The target is a bacterial protein containing a glycosyltransferase 2-like domain. Its site is a largely helical, hydrophobic surface near the end of the chain, and the binder is a helical miniprotein of 74 residues.

Target sequence: MRRTSFKVSIVIPNWNGKELLKKNLPQVLAAVGTYEIIVVDDCSDDGSADFLQVYKQIKLIKNTFRCGFAASVNKGVAAASGDIVVLLNTDVVPARDFLTYLLPHFNNEQVFAVGCMDRSHENGQIVLRGRGLGGWQHGFWQHRRGEVDKTDTDWVSGGSGAFRKSIWQKLGGMDEIYNPFYWEDIDLSYRAKKAGYSLVFEPHSIVDHFHQSGGIKTAFKPDYIKKISYRNQILFVWNNLTSWSLSIRHFLYLLYHIFRAILKRDMAFIFGFMAACKLISQVALSRRRNRISDLKSDWEL

Starting binder sequence: DDDDFAYFVSIFLNALASGMSSDEILDELLDYIQDHYGYFDGSSDDEKERVRKLFRKLFNLYLFFFFFFFFFYR

Here is the predicted structure of the unmutated complex.
Amino acid sequence: MRRTSFKVSIVIPNWNGKELLKKNLPQVLAAVGTYEIIVVDDCSDDGSADFLQVYKQIKLIKNTFRCGFAASVNKGVAAASGDIVVLLNTDVVPARDFLTYLLPHFNNEQVFAVGCMDRSHENGQIVLRGRGLGGWQHGFWQHRRGEVDKTDTDWVSGGSGAFRKSIWQKLGGMDEIYNPFYWEDIDLSYRAKKAGYSLVFEPHSIVDHFHQSGGIKTAFKPDYIKKISYRNQILFVWNNLTSWSLSIRHFLYLLYHIFRAILKRDMAFIFGFMAACKLISQVALSRRRNRISDLKSDWEL
Amino acid sequence: DDDDFAYFVSIFLNALASGMSSDEILDELLDYIQDHYGYFDGSSDDEKERVRKLFRKLFNLYLFFFFFFFFFYR
């Protein structure tokens, strides 16, 4: 099939990112200002919404209470009229030509998502990121950064990537069980791959990622972040795992990790596990959604 | 570490084969961490009891979710 153009929408989730918006938004608009731009403000209390009101080309959606990252992104995507939705976090500035490299991949109807080269500005250095590798190890899905000179990827970041809206809708979007943050993008990519769709990493599509104030690490204590990360890693397994042998491995290693957490006095893991258990009814709902789409086994991924 | 995991698997498998109660399994695991790590060295009786109660709570949550996962959510 030949497609000469795609309708594109830009979705920018915001929570207490006023200073990042002041710094980065003019450059973002210079790169993508001809497209539909939707900002979802997640009940900020730093003046973000007032700052954004001066930008008439932006559609502002304001949450009346803190809904979390996944919920904010889902609202933005639902409001988007584009065939392709590009997610950009407030600390990301795309190169002017980044869409030139992303969009052609969507001529393949199996492509769900295309990830950008993330030029991460850390301690005065640029570190290249954006390609993810994953695998089942010790009964858990483990993820790490991959080499950026290859195009296969196991997930596409929710902070800098393009997604086919029709497939996003079929998959049910990001699972809001992961609120307030982390694992929702890895989960969506896993579900997409398990449903038989393709993910691509495009190293020529460049974004600059500026680690600055107003991020999760400045808003939350390290122990809370660690707790949420453990909870969501466990929830990811419970939401997605269908292989019998991996399920047995998961539960043996889970019990071992509970034992190790007591031994090492790792309270973040203990509280993360307890918090995952409290969400069992939501796990049941997530699993029902996920099983409708499954075409591949966990081992194929 | 790998030695701890191997022991853990062996005690769990032996418990299943011999019909050990969950409390007996808990006692074996707590004995292991005392014997190999001195975990309770310098601990009060109240502190030891708090750790036992925490481990029992976590183990009961684990068993509850394991049961539901394999019989209701699969």

All structures and outcomes here come from computation rather than measurement, and real binding may differ. Each step makes replacements in the parent, the best design up to that point.

Q: The binder's Phe8 touches target Leu255, Tyr256 and Phe259, and its Ile33 touches Phe259 and Leu263. Its Tyr39 meets Ile262, Leu263 and Arg265, and its Phe65 meets Trp238 and Ile280. With F8D/I33A/Y39N/F65M, would you expect a stronger or weaker binder?

A: Neither; the prediction is comparable, and the parent stays. Asp8 gives up two hydrophobic partners but hydrogen-bonds to Tyr256, Ala33 keeps its neighbors, and Asn39 only grazes the target. Met65 adds target Cys277. Gains and losses may cancel.

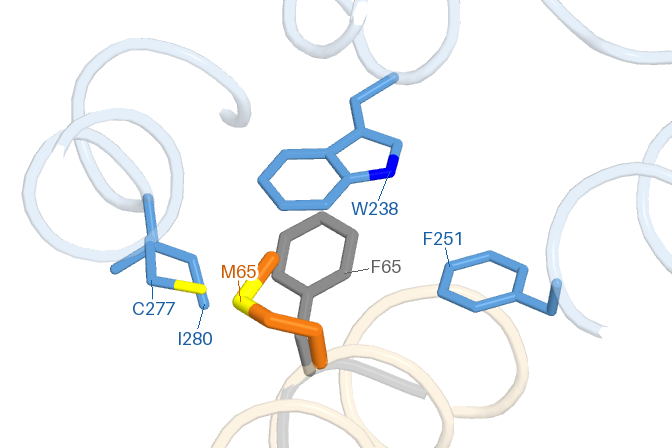
F65M near target Trp238, Phe251, Cys277 and Ile280, with the old side chain gray, the new one orange and target residues blue. Only one of the repeated predictions is pictured each time, with dashes for its possible hydrogen bonds; the text goes by what most predictions agree on, which may be fewer bonds.

Q: Binder Tyr62 lies against target Phe251, Leu254, Leu255 and Ile258 and hydrogen-bonds to the Phe251 backbone, while binder Phe8 covers Leu255, Tyr256 and Phe259. Does F8Y/Y62Q reduce predicted affinity?

A: Yes, it does, and the parent stays. Gln62 retains only the two leucines, and Tyr8 loses Phe259. A polar amide probably suits this greasy patch poorly, though either replacement could be responsible.

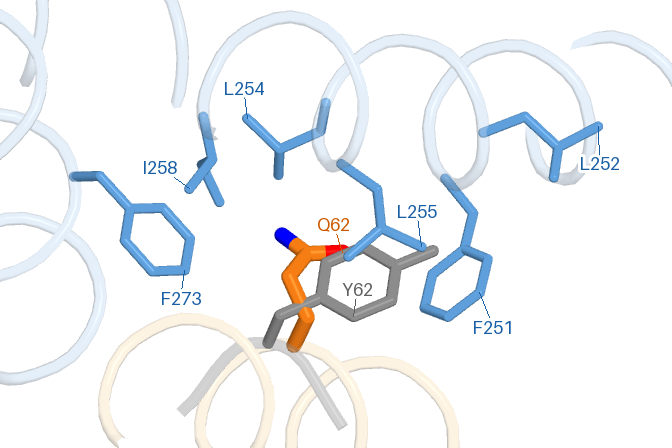
Y62Q among target Phe251, Leu254, Leu255 and Ile258.

Q: Binder Phe65, on the third helix, rests against target Trp238 and Ile280. Is the F65M variant predicted to bind less or more avidly than the parent?

A: More avidly, and it becomes the parent. Met65 keeps both partners and adds Cys277, while binder Leu61, Phe64 and Phe69 gain contacts too. A flexible chain may settle here better than a rigid ring. The other replacements in the first step probably offset this benefit.

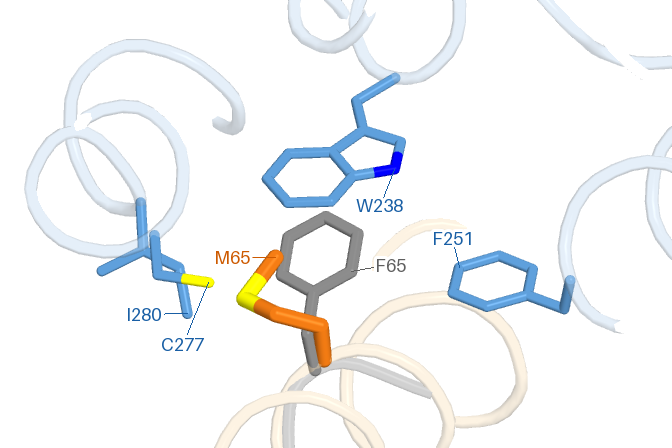
F65M beside target Trp238, Cys277 and Ile280.

Q: Binder Met65 now touches target Trp238, Cys277 and Ile280. Would M65I likely compromise the hold on the target?

A: Unlikely; the modelled hold stays about the same, and Met65 remains. Ile65 adds target Phe251, while binder Phe64 and Phe69 lose their recent gains. The pocket seems to accept a branched aliphatic chain as well.

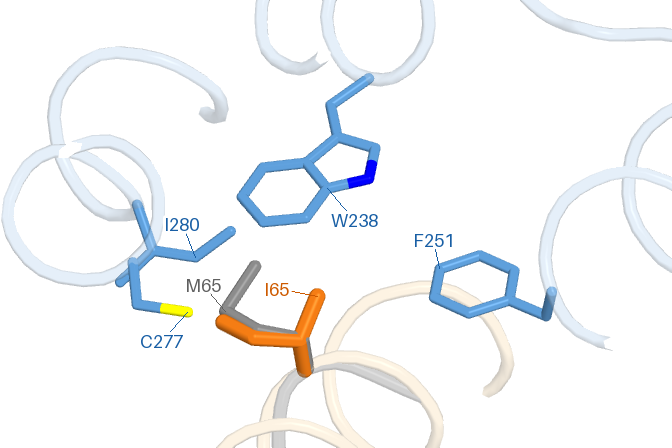
M65I with target Trp238, Phe251, Cys277 and Ile280.

Q: Binder Tyr39, in a loop, hydrogen-bonds to the backbone of target Ile262 and also touches Leu263 and Arg265. Is the interaction likely to be reinforced by Y39F?

A: No, it is predicted to be left much as it is, so the parent stays. Phe39 keeps only Leu263, which suggests that the hydrogen bond contributes little.

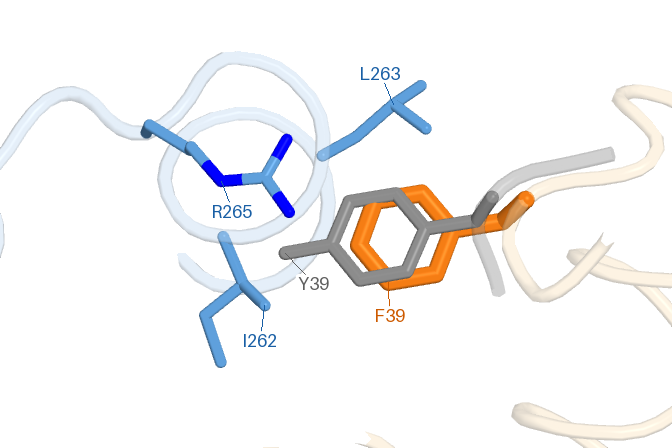
Y39F near target Ile262, Leu263 and Arg265.

Q: Binder Phe12 touches target Leu252, and binder Phe55 lies against Phe259 and Ile262. How would you evaluate the effect of F12M/F55D on affinity?

A: Predicted affinity decreases, and the parent stays. Met12 adds Leu255, but Asp55 loses Phe259, and binder Tyr39 loses its hydrogen bond. A charge on a hydrophobic face is the likelier cause, although neither replacement is tested alone.

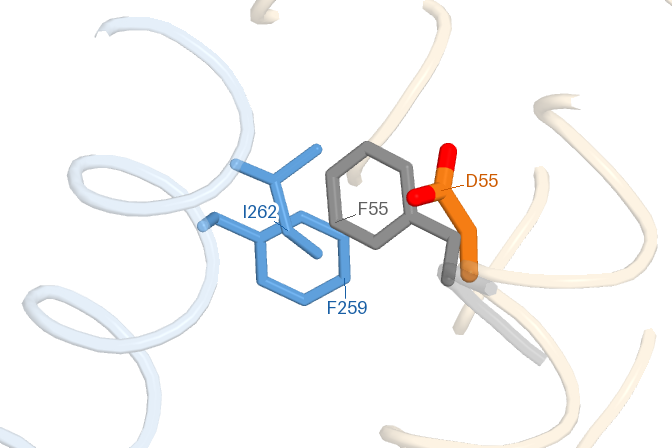
F55D beside target Phe259 and Ile262.

Q: Binder Tyr73 touches target Val283, Ala284 and Arg287 and hydrogen-bonds to the Ile280 backbone. If Y73R were made, would you expect a stronger or weaker binder?

A: Neither; it is computed to be comparable, and Tyr73 remains. Arg73 loses those interactions and places a like charge near Arg287. The contacts do not explain why this costs so little.

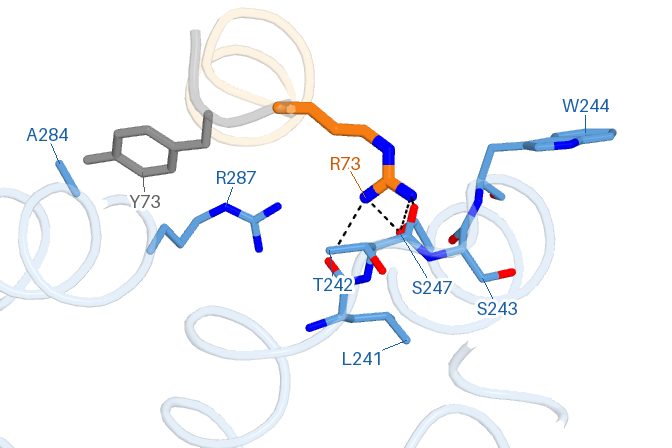
Y73R near target Ala284 and Arg287.

Q: Binder Phe64 touches target Ile280, and binder Met65 meets Trp238, Cys277 and Ile280. Does F64I/M65Y reduce predicted affinity?

A: Yes, it reduces it, so the parent stays. Ile64 makes no lasting contact, and Tyr65 trades Cys277 for Phe251. As with phenylalanine, a ring at 65 may be too bulky, but the loss at 64 could contribute.

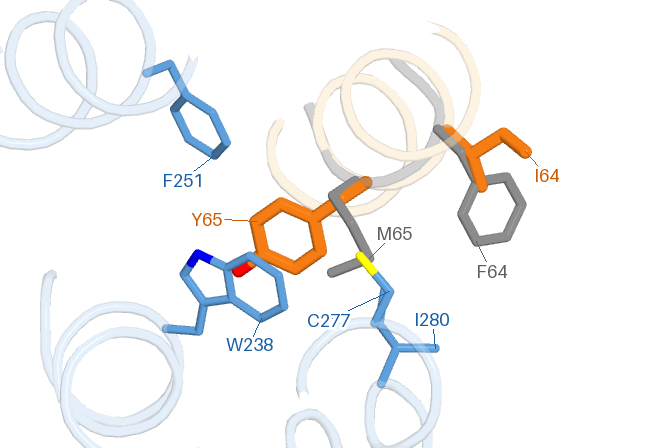
M65Y and F64I with target Trp238, Phe251, Cys277 and Ile280.

Q: At the binder's two ends, Asp1 makes a backbone hydrogen bond with target Tyr256, and Arg74 touches Trp244. Is D1G/R74S predicted to bind less or more avidly?

A: About equally, and the parent stays. Gly1 keeps the bond, which needs no side chain at that position, while Ser74 comes away from the target. Neither terminal side chain appears essential.

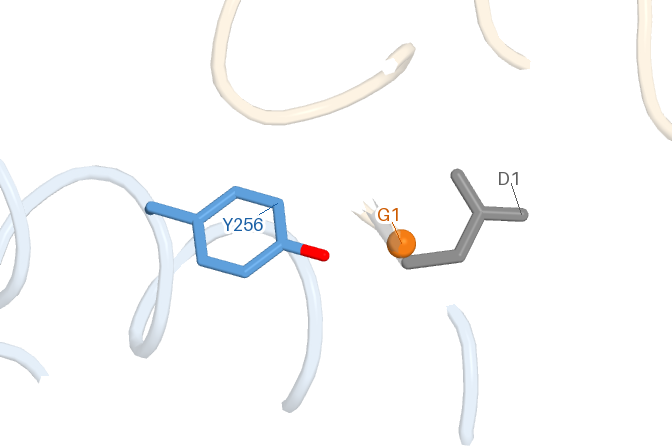
D1G beside target Tyr256.

Q: Binder Tyr62 still sits among target Phe251, Leu254, Leu255 and Ile258. Would Y62I likely compromise the hold?

A: Yes, the modelled hold weakens, and Tyr62 remains. Ile62 gains Phe273 but loses both the contact and the hydrogen bond with Phe251, and binder Leu54, Leu58 and Leu61 each lose a partner. Hydrophobicity alone seems insufficient. Like glutamine, isoleucine lacks the ring that reaches Phe251.

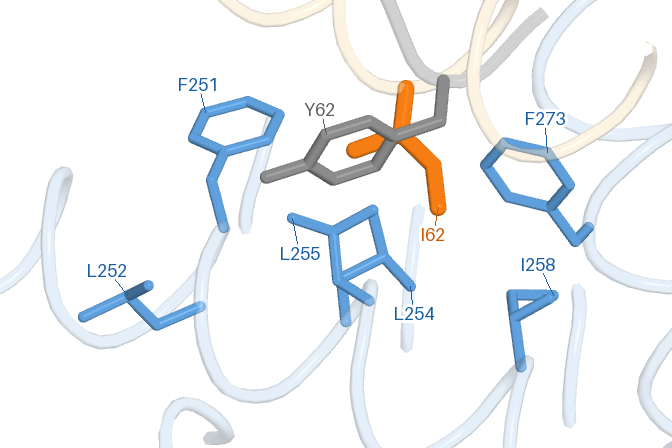
Y62I among target Phe251, Leu254, Leu255, Ile258 and Phe273.

Q: Binder Phe64 touches target Ile280, and binder Arg74 touches Trp244. Is the interaction likely to be reinforced by F64I/R74I?

A: No, it is predicted to be about the same, and the parent stays. Ile64 again loses contact, while Ile74 meets Thr242 and Trp244. This tolerance points toward Tyr65 as the problem in F64I/M65Y, without proving it.

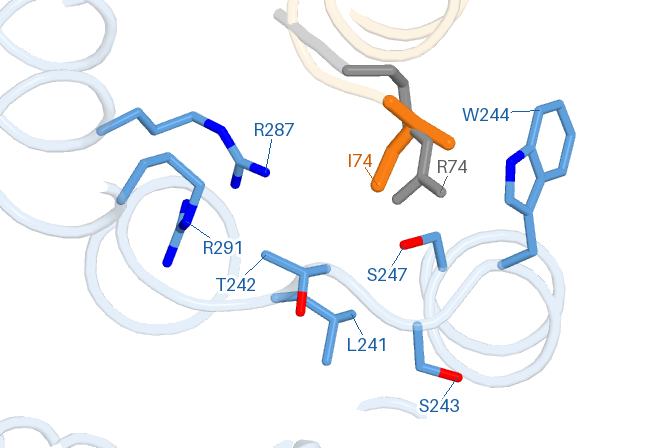
R74I near target Thr242 and Trp244.

Q: Binder Val51 only brushes target Ile262, while binder Met65 contacts Trp238, Cys277 and Ile280. How would you evaluate the effect of V51E/M65V on affinity?

A: Predicted affinity increases, and this becomes the parent. Glu51 comes just within reach of target Arg265, an opposite charge, and Val65 exchanges Ile280 for Phe251. Binder Asp4 and Tyr37 gain hydrogen bonds to Tyr256 and Arg260, respectively. Charge pairing and a compact side chain at 65 may both help, but their shares cannot be separated.

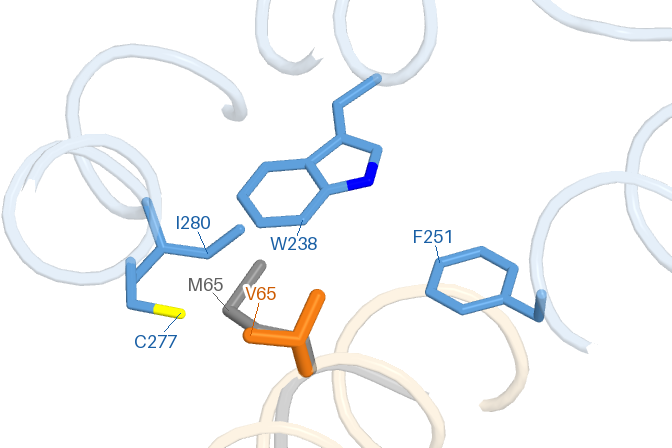
M65V with target Trp238, Phe251, Cys277 and Ile280.

Q: Binder Phe5 lies against target Leu252, Tyr253 and Tyr256, and binder Leu61 against Phe273. The binder's Tyr62 retains its hydrogen bond to Phe251, and its Arg74 touches Thr242 and Trp244, close to the like-charged Arg287. Would you expect F5Y/L61A/Y62F/R74S to give a stronger or weaker binder?

A: Stronger, by prediction, and all four replacements carry forward. Tyr5 keeps the same partners, Ala61 adds Met274, and Ser74 leaves the target, perhaps relieving repulsion. Phe62 preserves the hydrophobic contacts without the hydrogen bond, suggesting that the ring matters more than the hydroxyl. No single replacement can take the credit.

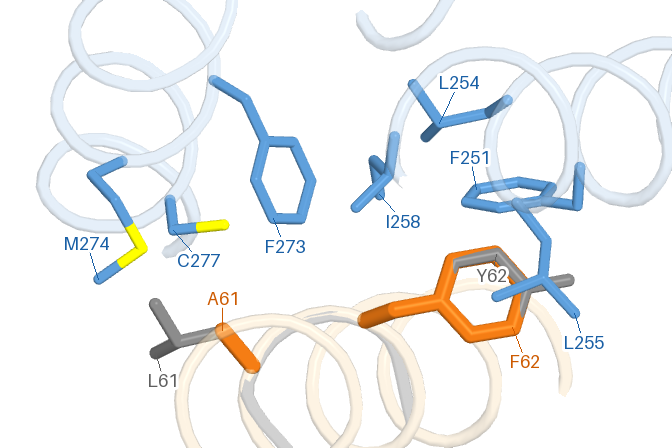
Y62F and L61A near target Phe251, Leu254, Leu255, Ile258, Phe273 and Met274.

Q: Binder Tyr5 now spans target Leu252, Tyr253 and Tyr256. Does Y5E reduce predicted affinity?

A: Yes, it does, and Tyr5 remains. Glu5 loses Leu252, and the hydrogen bonds from binder Asp4 and Tyr37 disappear. An aromatic ring probably covers this patch, and steadies the first helix, better than a carboxylate can.

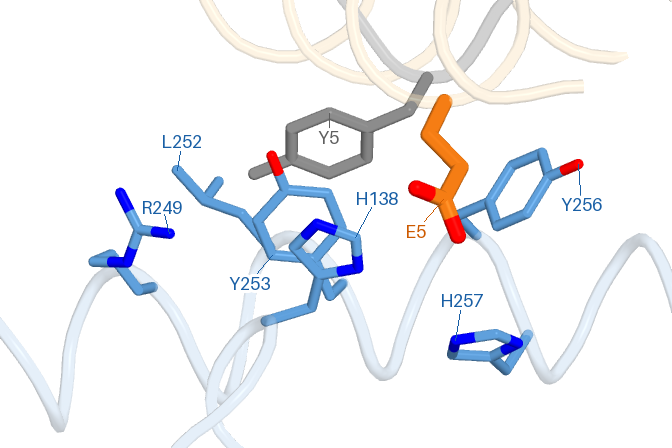
Y5E near target Leu252, Tyr253 and Tyr256.

The best design overall carries F5Y/V51E/L61A/Y62F/F65V/R74S. It is predicted to bind far better than the start, with a confidently modelled interface in which binder Glu51 forms a salt bridge to target Arg265.

Final binder sequence: DDDDYAYFVSIFLNALASGMSSDEILDELLDYIQDHYGYFDGSSDDEKERERKLFRKLFNAFLFVFFFFFFFYS

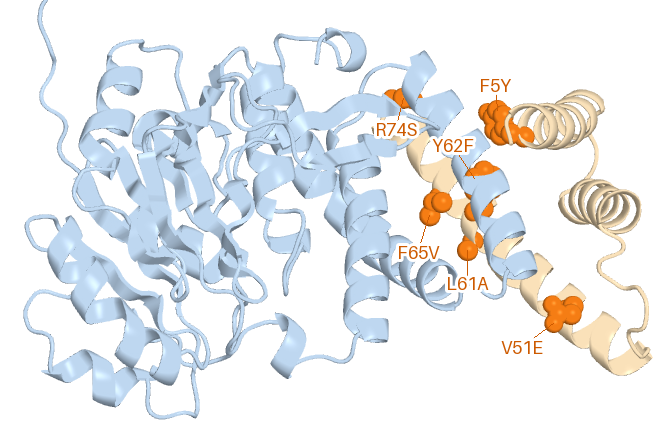
The final complex, with the target pale blue, the binder pale orange and side chains that differ from the start as orange spheres.

The predictions favor broad hydrophobic coverage of the target helix from Phe251 to Leu263. That means aromatic rings at binder position 5, against Leu252, Tyr253 and Tyr256, and at 62, reaching Phe251. Phenylalanine at 55, over Phe259 and Ile262, also appears worth keeping. Position 65 does best with an aliphatic side chain such as methionine, isoleucine or valine, facing target Trp238 and Cys277.

At the edge, glutamate at binder 51 complements target Arg265, although its separate benefit is untested, and positions 1, 39, 64, 73 and 74 tolerate the changes tried. The predictions disfavor acidic residues at 5 and probably 55, loss of the ring at 62, and a bulky ring at 65.